# Mutating a minibinder against the chaperone TorD

A phenylalanine near the C-terminus of TorD, a molecular chaperone from Pseudomonadota, stood out on a helical surface of nonpolar side chains fringed by acidic ones.

Target sequence: MKTARKDMAEMATARADVYGLLAEVFRAEPSESFLSCLQGPEFSQALTALGSSPEAIFGDLADRQLAEELALDFTRLFVGPGPRLSPHESLHVETPCGGNDFWGVETVEVKKFMEGAGLTLDDSFTGMPDHISAELEFMQRLAIQEAAYWTDGDKESARGAMAVQRRFLDEHLSRWLPRFCDKVAARAEQPFFREMAKLTKAFVGFERDTLCAAG

Starting binder: SLKMEIKRMKRLLRKYGQEDYLEQVEELEKVYDKGQVSNSMTRYILHILSEILAKKGIRDPDD

Co-folded model of the target and the binder:
């Protein structure tokens, strides 16, 4: 494999890892094992490069105690009861068809986009393709596919996978995620969710700038 | 090689007085030498830092 293709495959692999990590932040209450993984040397370095620090995110609490505190904040932020932030594109995008609708055009568009790319979501998701974790995981899967094409020397398919990523960022993820992350950062009681929301917004902005610059 | 790319980044950061980023890359080098970070993530971290520096007008003349 030429050095340039190896570099592109490695970049896509790392991008996939970051998308997967951020998808997990919003998928479910952070487990002790997830928190321990984030504190490992590899992800600690990635978080630092993206503008966060372990001290800002985790504080001094042991992982078990932190997981308990984050479970409370996750429930308050995303589950209810009471005012909560719905983590779905269809509920954060203005539509001409009558405001924010849970099964709006965006939900159908995201589902069709994923099916057209040959991907489906696991049953472990909320069942809604426009959920933030589903959209982030879709980007992860596209980046994994891109990396495989670079590794195989299939430059045309790799560039096609990049184009699909650019389209999805432009047409779906970037249209709502920054505002959603701003709302999470403003309402979170725990530094973890505040910092992870800021990080998610920064990362997707970086990705948009990098992937869409040629467009 | 990635080891040489890390060294180039450290030289660039020293040249332009970027002490916080230099400390970060010195820690990256330690974990890289111990095999505690993948080549993929190391390359991506260096790419992120290059883009940050480029927005500040700081570029490696050999790029």
């Amino acid at each position: 494999m030429k050095t340039a293709r190896k570099d592109m495959a490695e970049m896509a692999t790392a991008r996939a890892d970051v998308y997967g990590l951020l998808a997990e932040v919003f998928r479910a209450e952070p487990s002790e094992s997830f928190l321990s993984c984030l504190q490992g040397p590899e992800f600690s370095q990635a978080l630092t490069a993206l503008g966060s620090s372990p001290e800002a995110i985790f504080g001094d609490l042991a992982d078990r105690q932190l997981a308990e505190e984050l479970a409370l904040d996750f429930t308050r932020l995303f589950v209810g009861p009471g005012p909560r932030l719905s983590p779905h594109e269809s509920l954060h995008v203005e539509t001409p068809c009558g405001g924010n609708d849970f099964w709006g055009v965006e939900t159908v568009e995201v589902k069709k986009f994923m099916e057209g790319a040959g991907l489906t979501l696991d049953d472990s998701f909320t069942g809604m393709p426009d959920h933030i974790s589903a959209e982030l995981e879709f980007m992860q899967r596209l980046a994994i596919q891109e990396a495989a094409y670079w590794t195989d020397g299939d430059k045309e398919s790799a560039r096609g996978a990049m184009a699909v990523q650019r389209r999805f960022l432009d047409e779906h993820l970037s249209r709502w995620l920054p505002r959603f992350c701003d709302k999470v950062a403003a309402r979170a009681e725990q530094p973890f969710f505040r910092e992870m929301a800021k990080l998610t917004k920064a990362f997707v902005g970086f990705e948009r700038d990098t992937l869409c610059a040629a467009g | 090689s990635l080891k040489m790319e890390i060294k180039r980044m450290k030289r660039l950061l020293r040249k332009y007085g970027q002490e916080d980023y230099l400390e970060q890359v010195e820690e990256l080098e330690k974990v890289y030498d111990k095999g505690q970070v993948s080549n993929s993530m190391t390359r991506y971290i260096l790419h992120i830092l290059s883009e940050i520096l480029a927005k500040k007008g700081i570029r490696d003349p050999d790029d």

That residue, target F206, met the binder's third helix, while the binder's second helix and the connecting loop lay along target P41 to T48. All structures and binding outcomes here were computed, and none was measured experimentally. Each round mutated the current lead, initially the starting binder, and was compared with it.

## Round 1

Q24->R + S40->L lowered predicted affinity. Binder R24 kept its contact with target T48 and added a hydrogen bond to its backbone. Binder S40 had rested against target E10 and T13, whereas L40 lay among M11, A14, R15, F203 and F206. The binder shifted, perhaps because leucine favored that more hydrophobic patch.

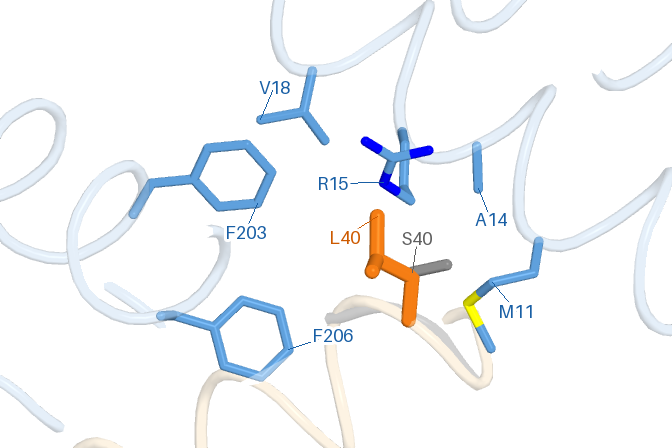
S40->L near target M11, F203 and F206, with the old binder overlaid on the new pose (old side chain gray, new orange, target blue). Throughout, dashed lines are the polar contacts of just the one model drawn; the text counts only contacts that most of the models share.

## Round 2

With R43->G + Y44->V, predicted affinity was far lower, and the binder could not be placed reliably. Binder R43 had formed salt bridges with target D7 and E10, and Y44 had nestled among target M11, A14, R15, V18, F203 and F206. The small replacements probably gave up both anchors, and glycine may have loosened the third helix.

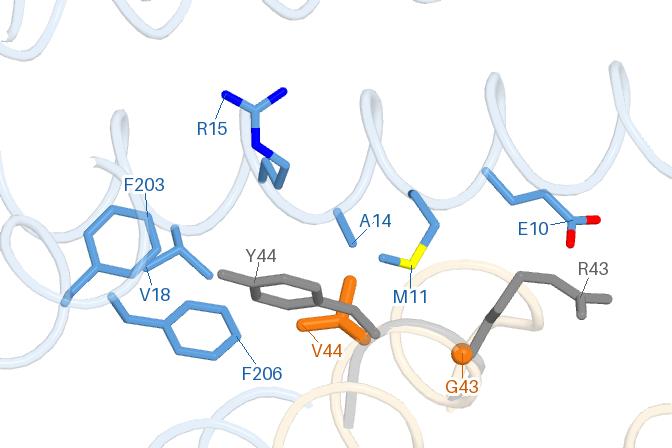
R43->G + Y44->V on the earlier pose, near target E10, M11 and F206.

## Round 3

Q24->L + S38->H sharply lowered predicted affinity, leaving the binding mode uncertain. Binder Q24 had touched target T48, and loop residue S38 had hydrogen-bonded to target E42 through backbone and side chain. Histidine may have been too bulky for that arrangement.

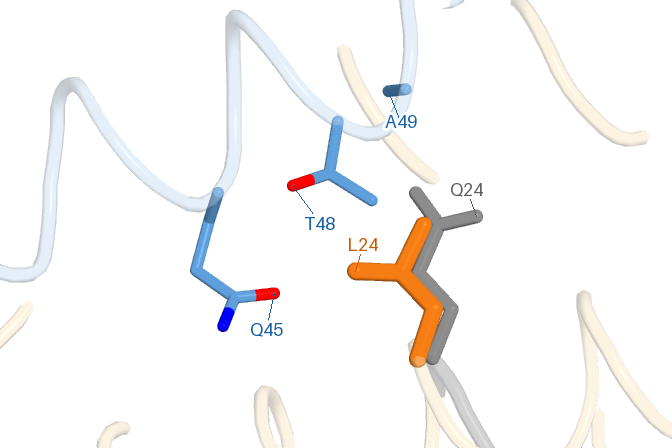
Q24->L on the earlier pose, beside target Q45, T48 and A49.

## Round 4

Predicted affinity fell steeply with Q36->V + R43->S, and no dependable complex emerged. Binder Q36 had leaned on target P41. Serine lacks the reach and charge of binder R43, so losing the salt bridges to target D7 and E10 was a plausible cause.

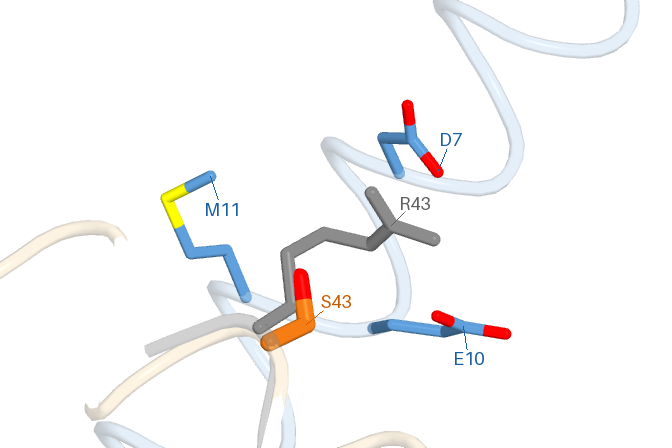
R43->S facing target D7, E10 and M11.

## Round 5

M41->F + I48->E gave much lower predicted affinity and an unresolved interface. Binder M41 had fitted between target A14, V18, E42 and A46, where a rigid ring might clash. Binder I48 had covered target A49, L50 and F206, probably a costly place to bury a charge.

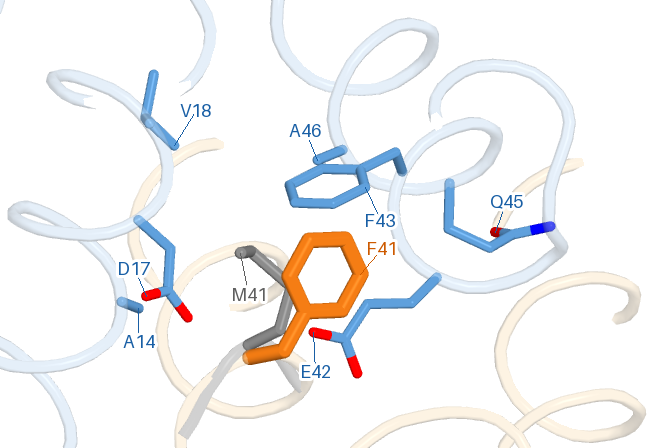
M41->F on the earlier pose, among target A14, V18, E42 and A46.

## Round 6

After L28->V + S38->D, predicted affinity was far lower and the docking unreliable. Valine shortened a second-helix side chain that had reached target Q45. Aspartate placed a negative charge where the binder had hydrogen-bonded to target E42, suggesting repulsion.

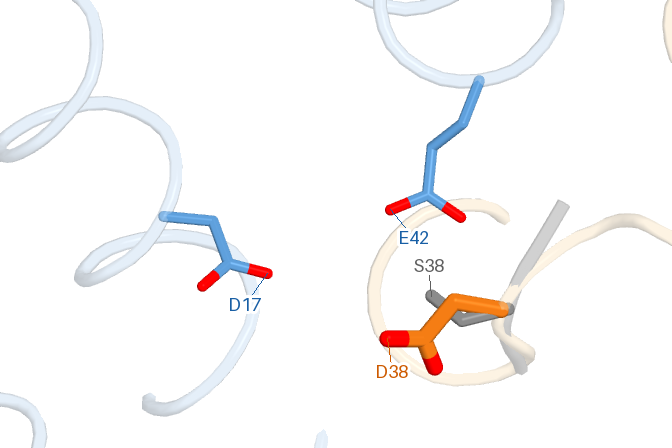
S38->D on the earlier pose, near target D17 and E42.

## Round 7

N39->G + I45->K lowered predicted affinity greatly, with no trustworthy placement. Binder N39 had only grazed target E10, but I45 had sat against target Q45, A46 and A49. Lysine probably suited those alanines poorly, though glycine could also have destabilized the helix.

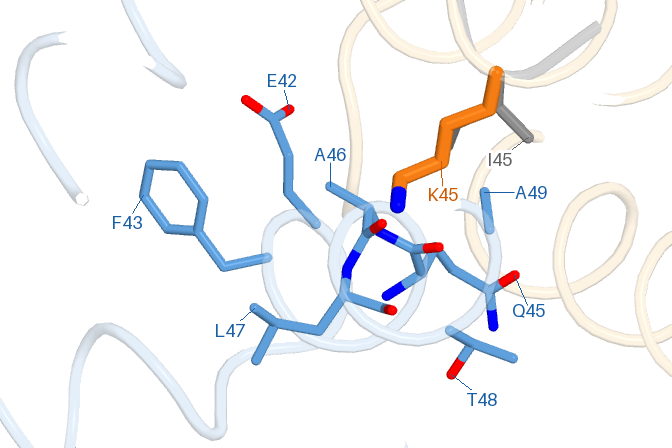
I45->K on the earlier pose, against target Q45, A46 and A49.

## Round 8

M41->N + E51->F brought a large drop in predicted affinity, and the new contacts could not be established. Short, polar asparagine was unlikely to replace methionine's packing near target V18. Any benefit from a ring at binder position 51, beside target F206, apparently did not compensate.

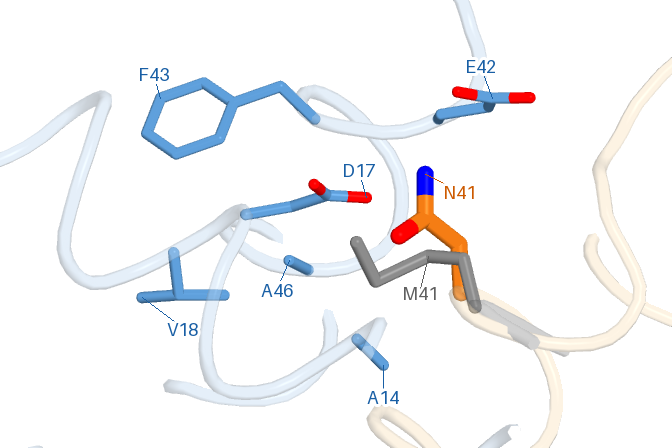
M41->N among target A14, V18, E42 and A46.

## Round 9

For Q24->I + S40->D, predicted affinity was much lower and the binder's orientation uncertain. Binder S40 had adjoined target E10, so aspartate may have been repelled. The change beside target T48 could not be assessed separately.

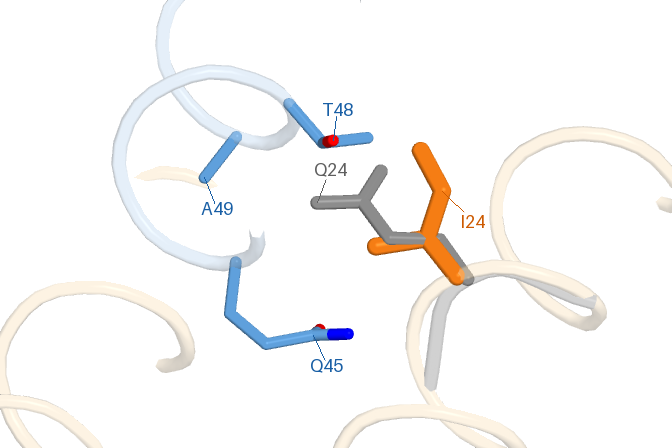
Q24->I on the earlier pose, near target Q45, T48 and A49.

## Round 10

Q24->S + N39->Y left predicted affinity far lower. Binder S24 only brushed target Q45 and T48, while Y39 pressed against target E10. The pose moved, separating binder V31 from target P41, S40 from T13, and M41 from A46. The new tyrosine contact may have come at the expense of the wider fit.

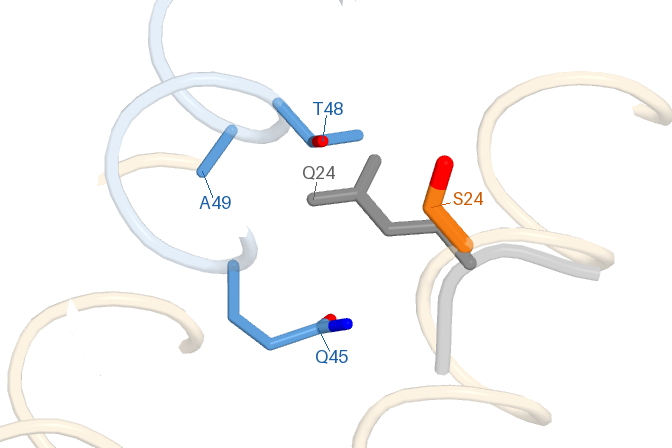
Q24->S beside target Q45, T48 and A49.

## Round 11

Predicted affinity was lower with Q36->S + H47->I. Binder S36 still touched target P41. On the third helix, H47 had spanned target M11 and F206, but I47 reached only M11, suggesting that a branched side chain bridged them less well than a ring.

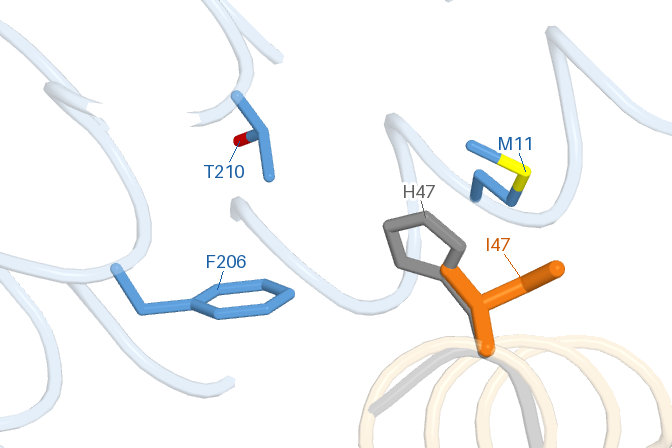
H47->I near target M11, F206 and T210.

## Round 12

Predicted affinity was higher with D20->E + H47->F, and both mutations entered the current lead. Binder position 20 made no consistent target contact before or after. F47 kept histidine's contacts with target M11 and F206 and added T210. A nonpolar ring plausibly suited that surface better, although neither mutation was tested alone.

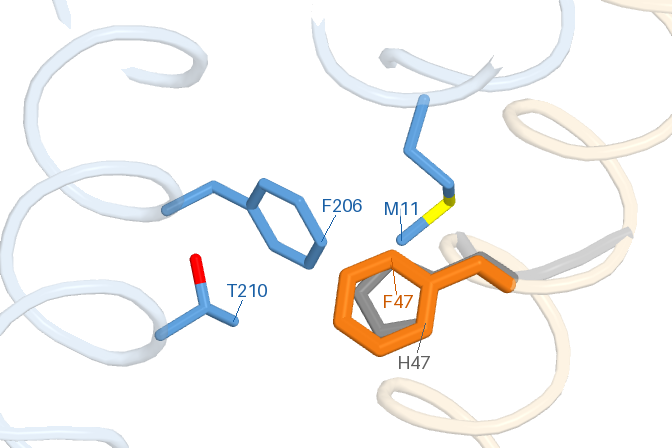
H47->F near target M11, F206 and T210.

## Round 13

S38->P + Y44->H sent predicted affinity far below that of the current lead, without a credible binding mode. Proline has neither a backbone NH nor a hydroxyl to offer target E42. Histidine, smaller and more polar than tyrosine, probably filled the space between target A14, R15, F203 and F206 less well.

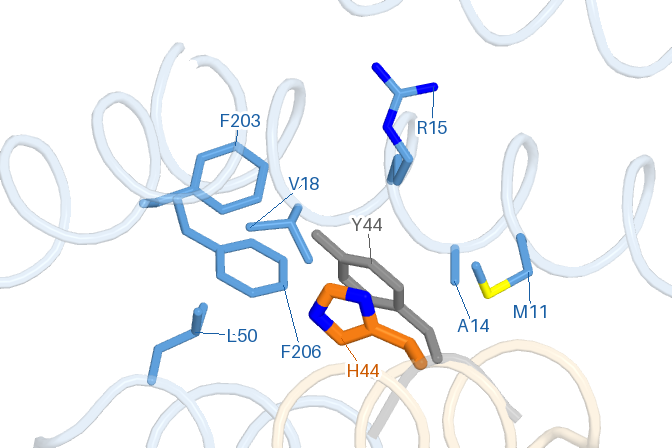
Y44->H on the earlier pose, among target A14, R15, F203 and F206.

## Round 14

I48->R + E51->L produced much lower predicted affinity. Binder R48 retained contact with target A49, L50 and F206 and hydrogen-bonded to the A49 backbone, while L51 kept target F206 but lost T210. Elsewhere, binder Y44 lost target F203 and F206, and binder V31 lost P41. Accommodating a charge on the nonpolar patch may have disturbed this packing.

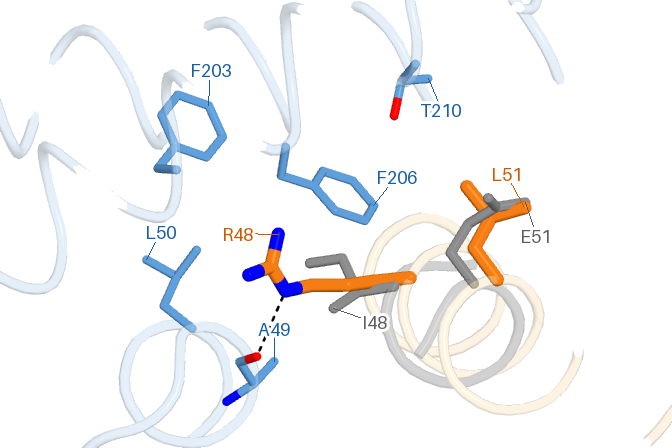
I48->R + E51->L near target A49, L50, F206 and T210.

## Round 15

E51->R + K55->R left predicted affinity essentially unchanged and was not carried forward. Binder R51 gained a salt bridge to target D209 but lost T210, and R55 preserved lysine's bridge to D209. Target F206 gained contact with binder I52 and R55 while losing Y44 and F47, so gains and losses may have cancelled.

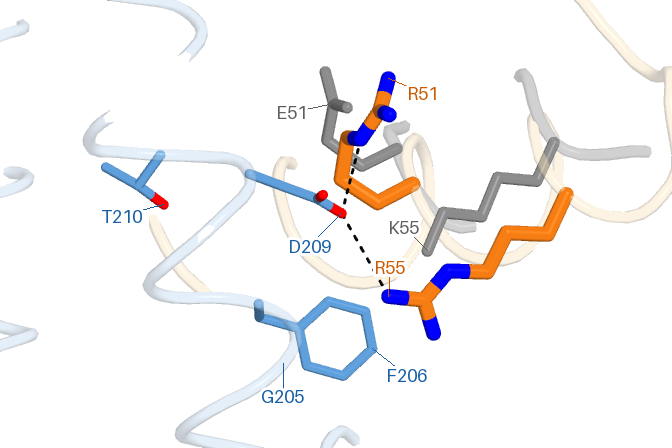
E51->R + K55->R beside target F206, D209 and T210.

## Round 16

V37->I + I48->Y raised predicted affinity, and the pair joined the current lead. In the loop, I37 kept target E42 and also reached Q45. Binder Y48 met the same target residues as isoleucine (A49, L50 and F206), and binder M41 picked up target V18. The larger, uncharged side chains probably made a snugger fit, but their contributions were not separated.

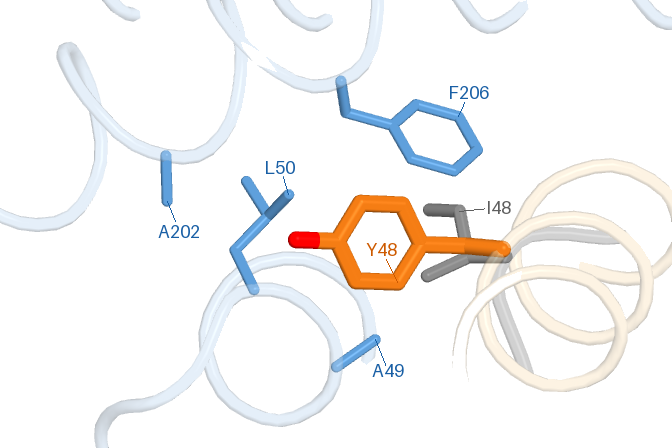
I48->Y against target A49, L50, A202 and F206.

## Round 17

With Y44->H + I45->L, predicted affinity was far lower and the complex poorly defined. Histidine had also replaced binder Y44 in round 13, hinting that the pocket by target F203 needed the larger ring. Leucine's different branching could also have spoiled the fit against target A46 and A49.

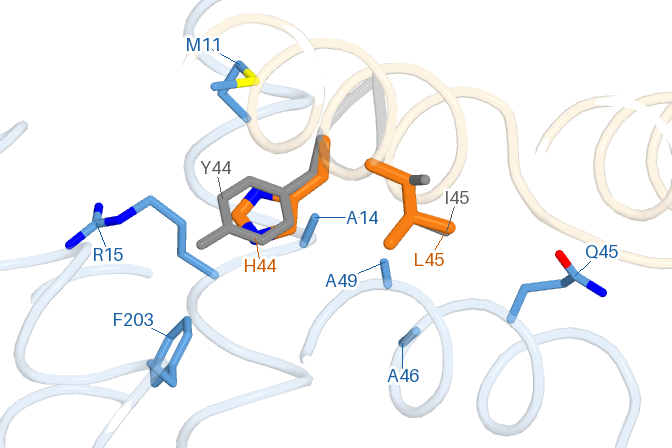
Y44->H + I45->L on the earlier pose, near target M11, A46, A49 and F203.

## Round 18

L28->F + I37->R made predicted affinity much lower, with no reliable geometry to inspect. Both original residues had touched target Q45, and I37 also E42. Arginine might have paired with that glutamate, but added bulk or lost nonpolar packing may have mattered more.

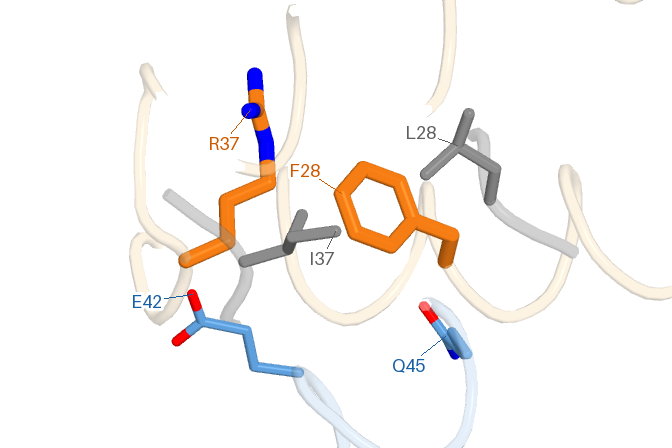
L28->F + I37->R beside target E42 and Q45.

## The resulting design

The best design came from round 16 and carried D20->E + V37->I + H47->F + I48->Y. Its predicted affinity was far higher than the starting binder's, and its interface was modelled with confidence.

Final binder: SLKMEIKRMKRLLRKYGQEEYLEQVEELEKVYDKGQISNSMTRYILFYLSEILAKKGIRDPDD

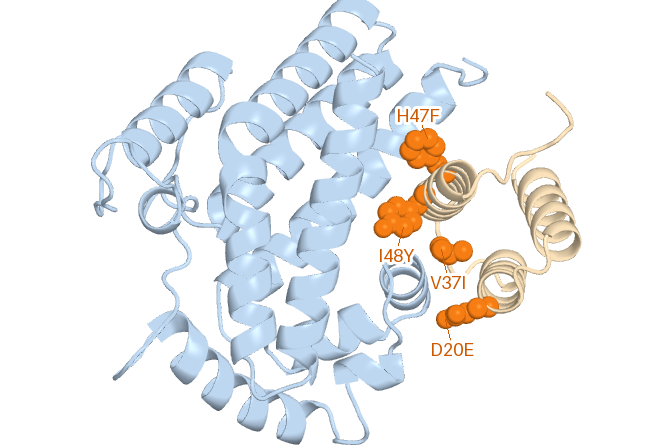
The final complex, with the target pale blue, the binder pale orange and the mutated side chains as orange spheres.

## What TorD wants from a binder

Because mutations came in pairs, preferences at single positions remained inferences. The predictions favored a hydrophobic, aromatic face on the binder's third helix: flexible M41 by target A14 and V18, Y44 between target M11 and F203, and I45 over target A46 and A49. Beside these, they favored rings at binder positions 47 and 48, both touching target F206.

At the edges, the predictions favored keeping a small hydrogen-bond donor at binder position 38 for target E42, an aliphatic residue at 37, and arginine at 43 for target D7 and E10. Binder K55 paired with target D209, though more positive charge there brought no net predicted gain.

The predictions disfavored designs with charges at binder positions 37, 45 or 48, acids at 38 or 40, or smaller residues at 43 or 44. New contacts did not raise predicted affinity when they came with a loss of existing packing.